Designing a nanobody against GrlR

The surface this nanobody covers is mostly a stretch of beta strands, where acidic side chains and arginines lie beside small nonpolar and polar ones, with loop aspartates at the edges. It belongs to GrlR from Bradyrhizobium, a negative regulator of type III secretion.

Target sequence: MRQGLYKVDFHTVHGTGCGVVYVTEGKMRGGNSAFAFIGTCTGEGDSIRVKISTERHNDDPCFKALFGLDRITLTLAGREDGDTAEFEGTALQLPGVAFRAVLSRISD

Starting nanobody: QLQLVESGGGLVQAGGSMRLSCAASGTISDYVLGWHRQAPGKQRELVAKIVSSNAKYDDSVKGRFTISRDNTKNTVYLQMNSLKVEDTAVYYCAARKFLAKTDDYWGQGTQVTVSS

Computed backbone of the complex, before any changes:
């Protein structure tokens, strides 16, 4: 993936969420108000694979977990298209639940 | 098969505003939507795209053009402000499914002419 800071929007049947992630040299690091995002991406163009874990860093009950779990690991496949990228996959803990993510590049 | 029909084009003075509409024959919620333009003697270029709710723009139109979508009306819009003579082109609505490599559906285009 092209290096930079991305807005992340994600969708499941259980709800939606957003955050930011910095992508550099196959690493993904970011979060939102409640969760850290820690992962890797491999490949480029039309064939990108992502493995990313979410982990709660903030115990404020206002920020609830999408799947009722404070730690999940997502395996996603997708593609980049200029300043955007699109991904689809599942959580290791909930393999029957589809997850979609849209990344939009904000900055380098 | 998704069909796309553009409307709203015409003649406008430089500095003016115009809104283009693109009506789809079916549900657009799973589509990435965009506007392209082709000026005489030039290649077709992407002007704006919207992926879910995230809009991206060509640098030549940033701050002047706004893409939006209304999934309940199966319609995508391009609001064009501060129009320049260089914006004169045929504007095309295009769509692709989420994760698709190329745009599969195109409208027939609508002419926008900006006079000085």

Numbering is sequential along each chain and follows no antibody scheme. Every effect described here comes from comparing predicted interfaces, so structures and outcomes alike are computed rather than measured.

The starting design is the first lead. In its CDR2, K49, V51, N54 and K56 meet a target patch that includes D9, D81, T84, V102 and S104. Its CDR3, from R96 to K101, lies against target D46, R79, E86 and their neighbours, while D30 in CDR1 pairs with target R100. Each round mutates the current lead and is compared with it.

What happens in round 1, with V51I in CDR2 and L99D in CDR3?

Result: a large predicted loss. In the lead, V51 rests on target T84, E86 and V102, while L99 touches target G78, E86 and E88. The mutant cannot be placed reliably. Putting aspartate beside glutamates is a plausible cause, though this round does not separate the mutations.

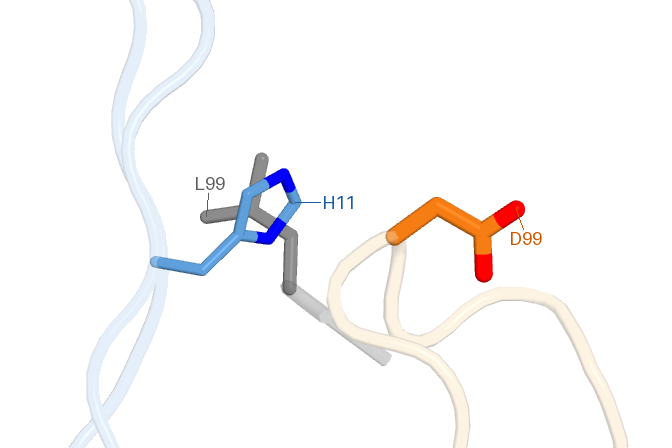
L99D near target H11, with the old binder laid onto the new pose; close-ups show old side chains in gray, new ones in orange and target residues in blue. Only one of the repeated predictions is pictured each time, with dashes for its possible hydrogen bonds; the text follows the consensus of the predictions, so the two can differ.

How does round 2 fare with N54Y and A100S?

Result: it underperforms in silico. N54 donates a hydrogen bond to target D9, whereas tyrosine lies against target T84 and S104 without that bond. Binder position 100 also loses its backbone hydrogen bond to target R79. The larger ring probably cannot repay these missing polar links.

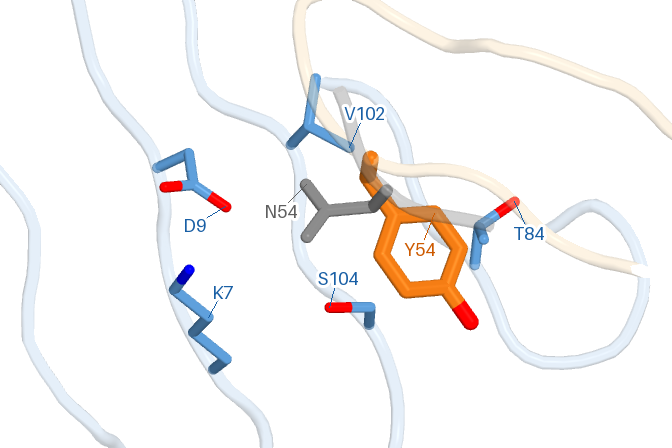
N54Y among target K7, D9, T84, V102 and S104.

What if round 3 combines S52G with N54Y and A100S?

Result: computed binding goes down. S52 only grazes target H11 and V102, and glycine makes no lasting contact. Y54 again lacks the bond to target D9, and S100 merely brushes target R79. Binder K49 also loses its bond to the backbone of target D81.

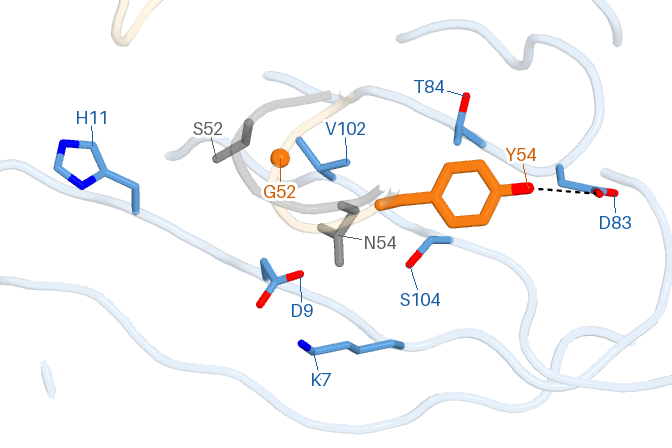
N54Y and S52G with target D9, H11, T84, V102 and S104.

Where do K56Q, R96Q and L99W take the design in round 4?

Result: it is predicted to bind far worse, and its position on the target becomes uncertain. In the lead, K56 touches target D83, R96 forms salt bridges with target D81 and E86, and L99 sits against target G78. Losing positive charge over an acidic surface could be responsible, as could the bulk of tryptophan.

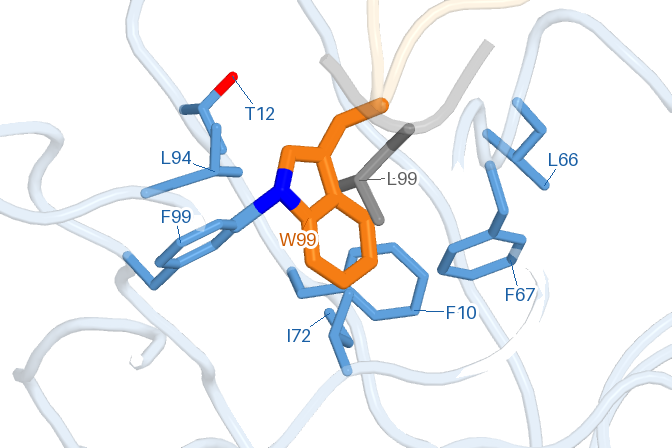
L99W with target F10, L66, F67 and F99, the old binder laid onto the new pose.

What do K56T and K101G do in round 5?

Result: computed binding is about the same, so the lead stays. Threonine keeps K56's contact with target D83 but not those with S104 and R105. Glycine gives up K101's salt bridge to target D46. Meanwhile, binder N54 gains contact with target V102 and a hydrogen bond to S104, which may compensate. Neither lysine appears essential.

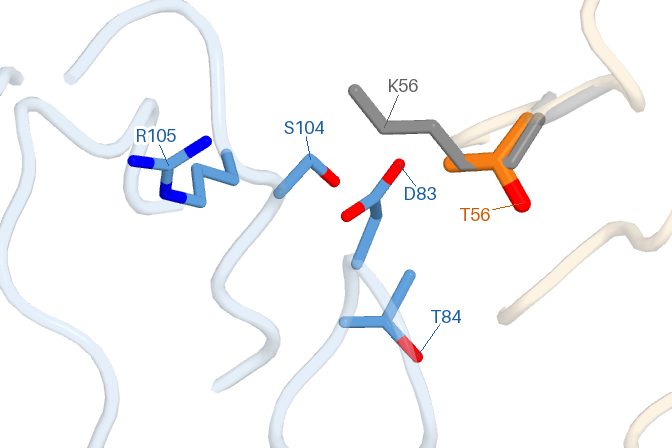
K56T beside target D83, T84, S104 and R105.

How does the design respond to K49R, A100Q and K101N in round 6?

Result: it underperforms heavily in silico, with no dependable pose. The lead's K49 makes a salt bridge to target D81 and hydrogen bonds to that residue's backbone and to T84. Arginine keeps the charge, but its broader tip may not fit this arrangement. The mutations at binder positions 100 and 101, which face target R79 and D46, may also contribute.

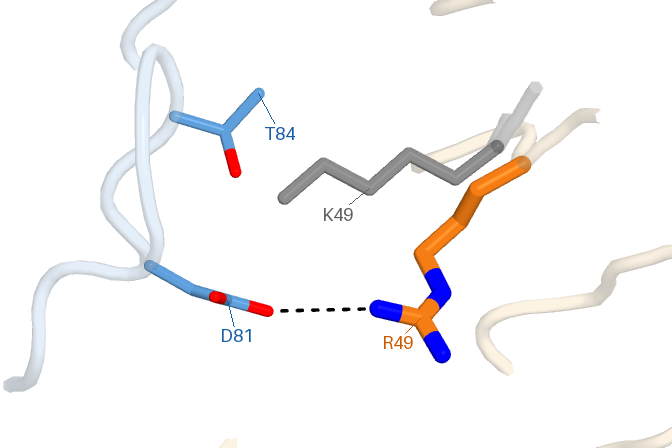
K49R with target D81 and T84.

What follows from N54L, L99D and A100W in round 7?

Result: computed binding falls steeply, and the new contacts cannot be trusted. Leucine cannot reproduce N54's side-chain hydrogen bond to target D9, aspartate again brings negative charge toward target E86, and tryptophan adds bulk where the binder backbone meets target R79. Any of these could matter.

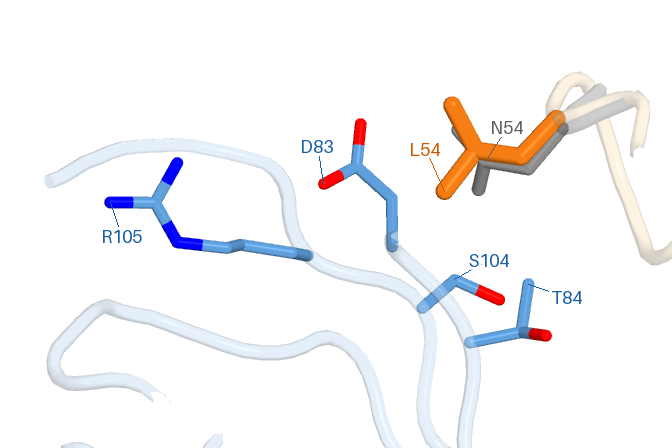
N54L with target D83, T84, S104 and R105, the old binder laid onto the new pose.

What does S52R do on its own in round 8?

Result: it is predicted to strengthen binding, and this design becomes the current lead. Where serine scarcely reaches target H11 and V102, arginine lies against both and hydrogen bonds to H11. Its long stem and polar tip seem to suit that gap. Elsewhere, binder K56 gains a hydrogen bond to target S104, and binder F98 reaches target F87.

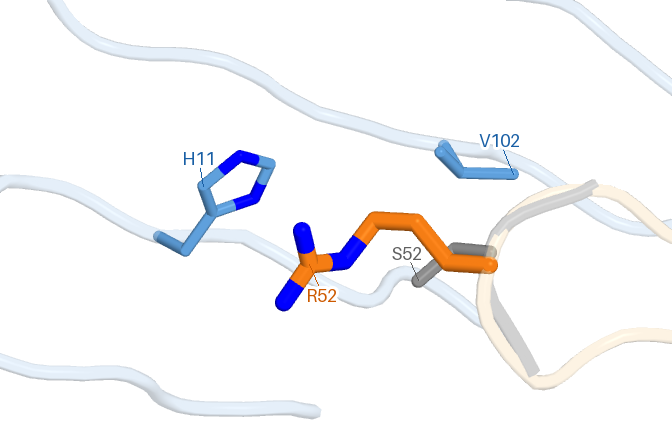
S52R beside target H11 and V102.

How do R52N and K101D play out in round 9?

Result: the predicted loss is large, and no convincing pose emerges. Asparagine may be too short to match R52's contacts with target H11 and V102. K101D reverses the charge facing target D46, which would turn an attraction into a repulsion.

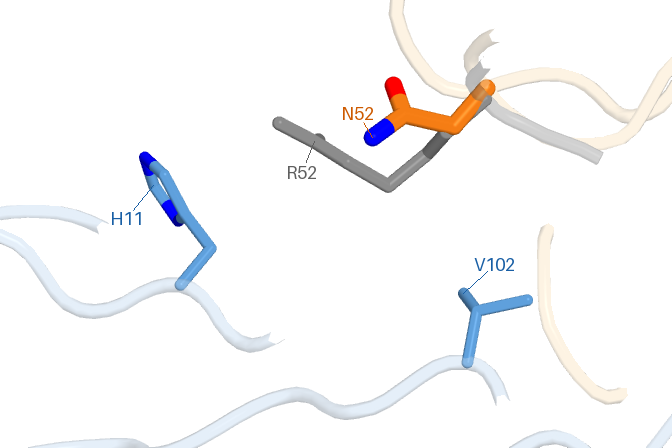
R52N beside target H11 and V102.

What comes of N54T, K56S and A100G in round 10?

Result: the design outperforms the lead in silico, and all three mutations carry forward. T54 keeps the hydrogen bond to target D9 and leans on V102 instead of S104. S56 gives up lysine's hydrogen bonds and only skims target D83 and T84. G100 restores the backbone bond to target R79, which A100 hardly touches in the previous lead. Glycine's flexibility may help the loop settle, but no single mutation can take the credit.

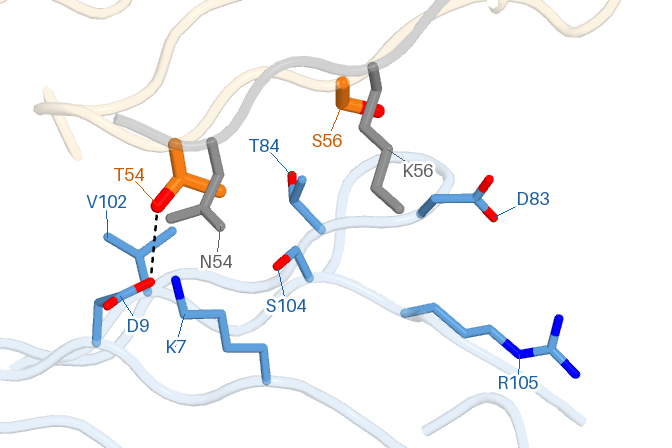
N54T and K56S with target D9, D83, T84, V102, S104 and R105.

What happens when round 11 pairs V51I with D103P?

Result: computed binding goes up, giving a new lead. Isoleucine keeps valine's contacts with target E86 and V102 and recovers the one with T84 lost in round 10. Binder K101 regains its salt bridge to target D46, while R96 loses its bridge to target D81. Neither aspartate nor proline at binder position 103 steadily touches the target, so any effect there is probably indirect, perhaps through the shape of CDR3.

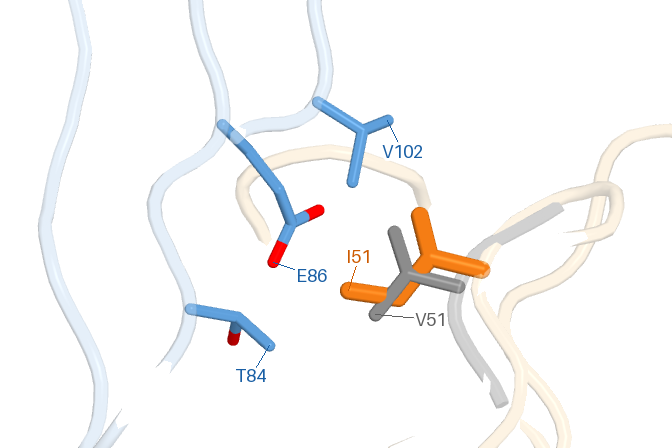
V51I with target T84, E86 and V102.

How does I51M compare in round 12?

Result: it is predicted to weaken binding greatly. Methionine touches target T84, E86 and V102 just as isoleucine does, although binder K49 loses its bond to the backbone of target D81. The contacts hardly explain so large an effect. A longer, more flexible chain may fit this spot poorly.

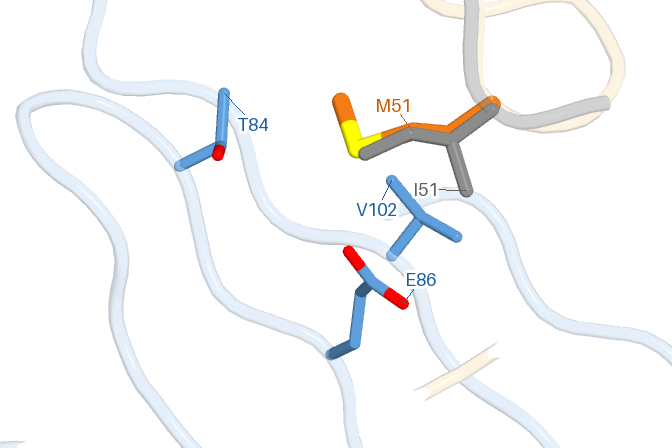
I51M with target T84, E86 and V102.

What do R52T, G100S and K101R bring in round 13?

Result: a predicted loss. T52 keeps the contact with target H11 and adds a hydrogen bond that R52 no longer makes in this lead. R101 retains the salt bridge to target D46. S100, however, loses the backbone bond to target R79, echoing rounds 2 and 3 and making it a reasonable suspect.

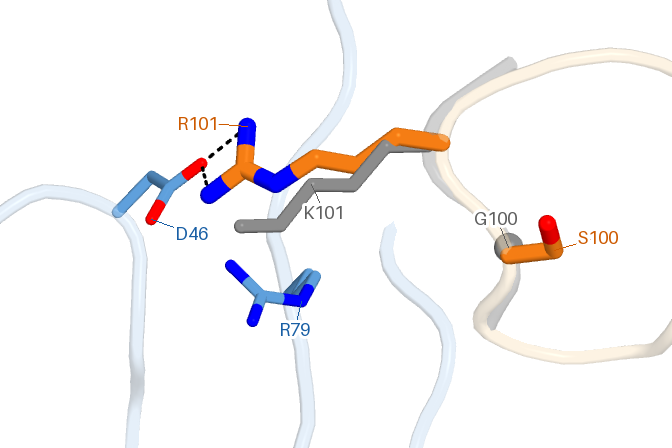
K101R and G100S with target D46 and R79.

What is the effect of I51L in round 14?

Result: computed binding drops sharply. Leucine still meets target E86 and V102 but loses T84. It is the same size as isoleucine and branches one carbon farther from the backbone, which suggests that shape matters here beyond simple hydrophobicity.

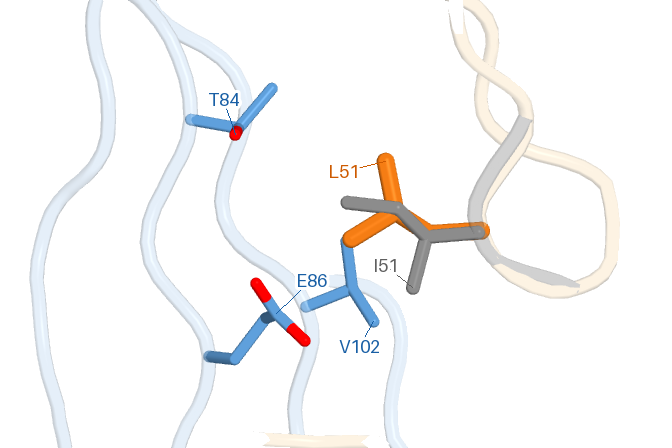
I51L with target T84, E86 and V102.

How does F98L, in CDR3, fare in round 15?

Result: the mutant is predicted to bind far worse. Phenylalanine spans target E86, F87, R100 and V102, whereas leucine reaches only E86 and R100. The broad, flat ring probably covers this part of the sheet in a way the smaller side chain cannot.

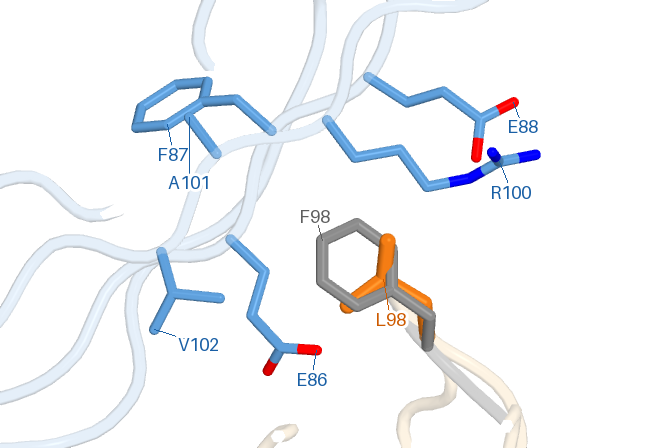
F98L with target E86, F87, R100 and V102.

What does K101R do alone in round 16?

Result: predicted binding is essentially unchanged, and the lead keeps lysine. Both residues pair with target D46 and touch R79. Arginine adds a hydrogen bond to target S47 but brings its charge near that of R79, and these effects may cancel. This points toward R52T or G100S as the source of the loss in round 13.

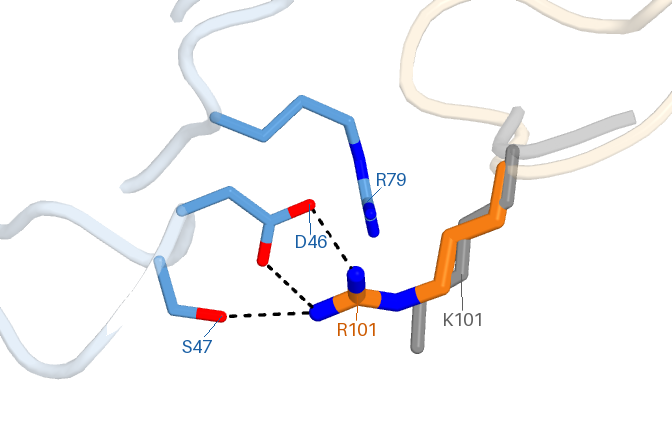
K101R with target D46, S47 and R79.

What happens with R96A, F98Q and L99V in round 17?

Result: the design underperforms by a wide margin in silico and has no trustworthy placement. In the lead, all three residues engage target E86, through R96's salt bridge, F98's ring, and L99's side chain and backbone. Changing them together probably undermines the hold of CDR3 on the sheet.

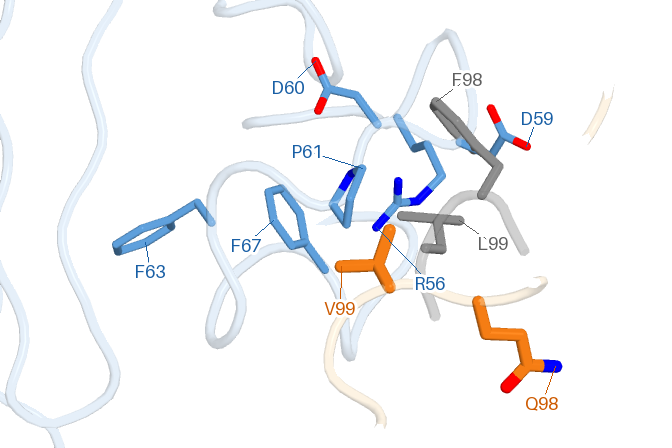
L99V and F98Q with target R56, D60, P61, F63 and F67, the old binder laid onto the new pose.

The best design overall is the lead from round 11, which carries V51I, S52R, N54T, K56S, A100G and D103P. It is predicted to bind far better than the starting nanobody, and its interface is modelled with confidence.

Final sequence: QLQLVESGGGLVQAGGSMRLSCAASGTISDYVLGWHRQAPGKQRELVAKIIRSTASYDDSVKGRFTISRDNTKNTVYLQMNSLKVEDTAVYYCAARKFLGKTPDYWGQGTQVTVSS

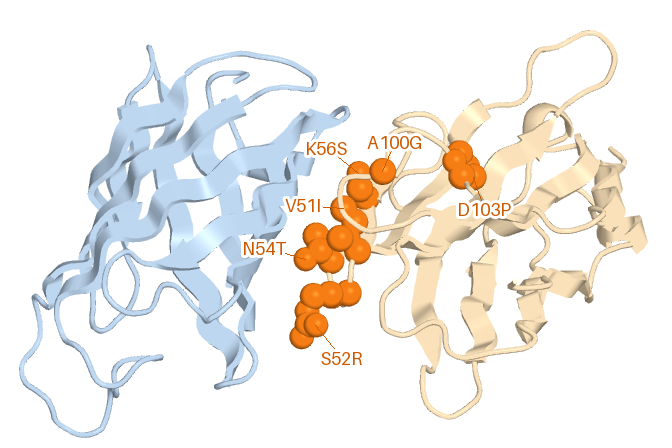
The whole final complex, with the target in pale blue, the binder in pale orange and side chains that differ from the start as orange spheres.

In CDR2, the predictions favor a beta-branched hydrophobic residue at position 51, with isoleucine covering target T84, E86 and V102. They favor arginine at 52, reaching target H11, and a compact polar residue such as threonine at 54, bonding to target D9. Binder K49 pairs with target D81, although its importance is never tested alone. Position 56 tolerates a small polar side chain.

In CDR3, the predictions favor R96, F98 and L99 gathered around target E86, with the clearest evidence for the aromatic ring at 98. Glycine at binder position 100 accommodates a backbone bond to target R79, and either lysine or arginine at 101 complements target D46.

The clearest things to avoid are leucine or methionine at binder position 51 and leucine at 98, each a large predicted loss alone. Acidic residues at 99 or 101, tyrosine or leucine at 54, and serine or bulkier residues at 100 also look unfavorable, though that evidence comes only from combined mutations.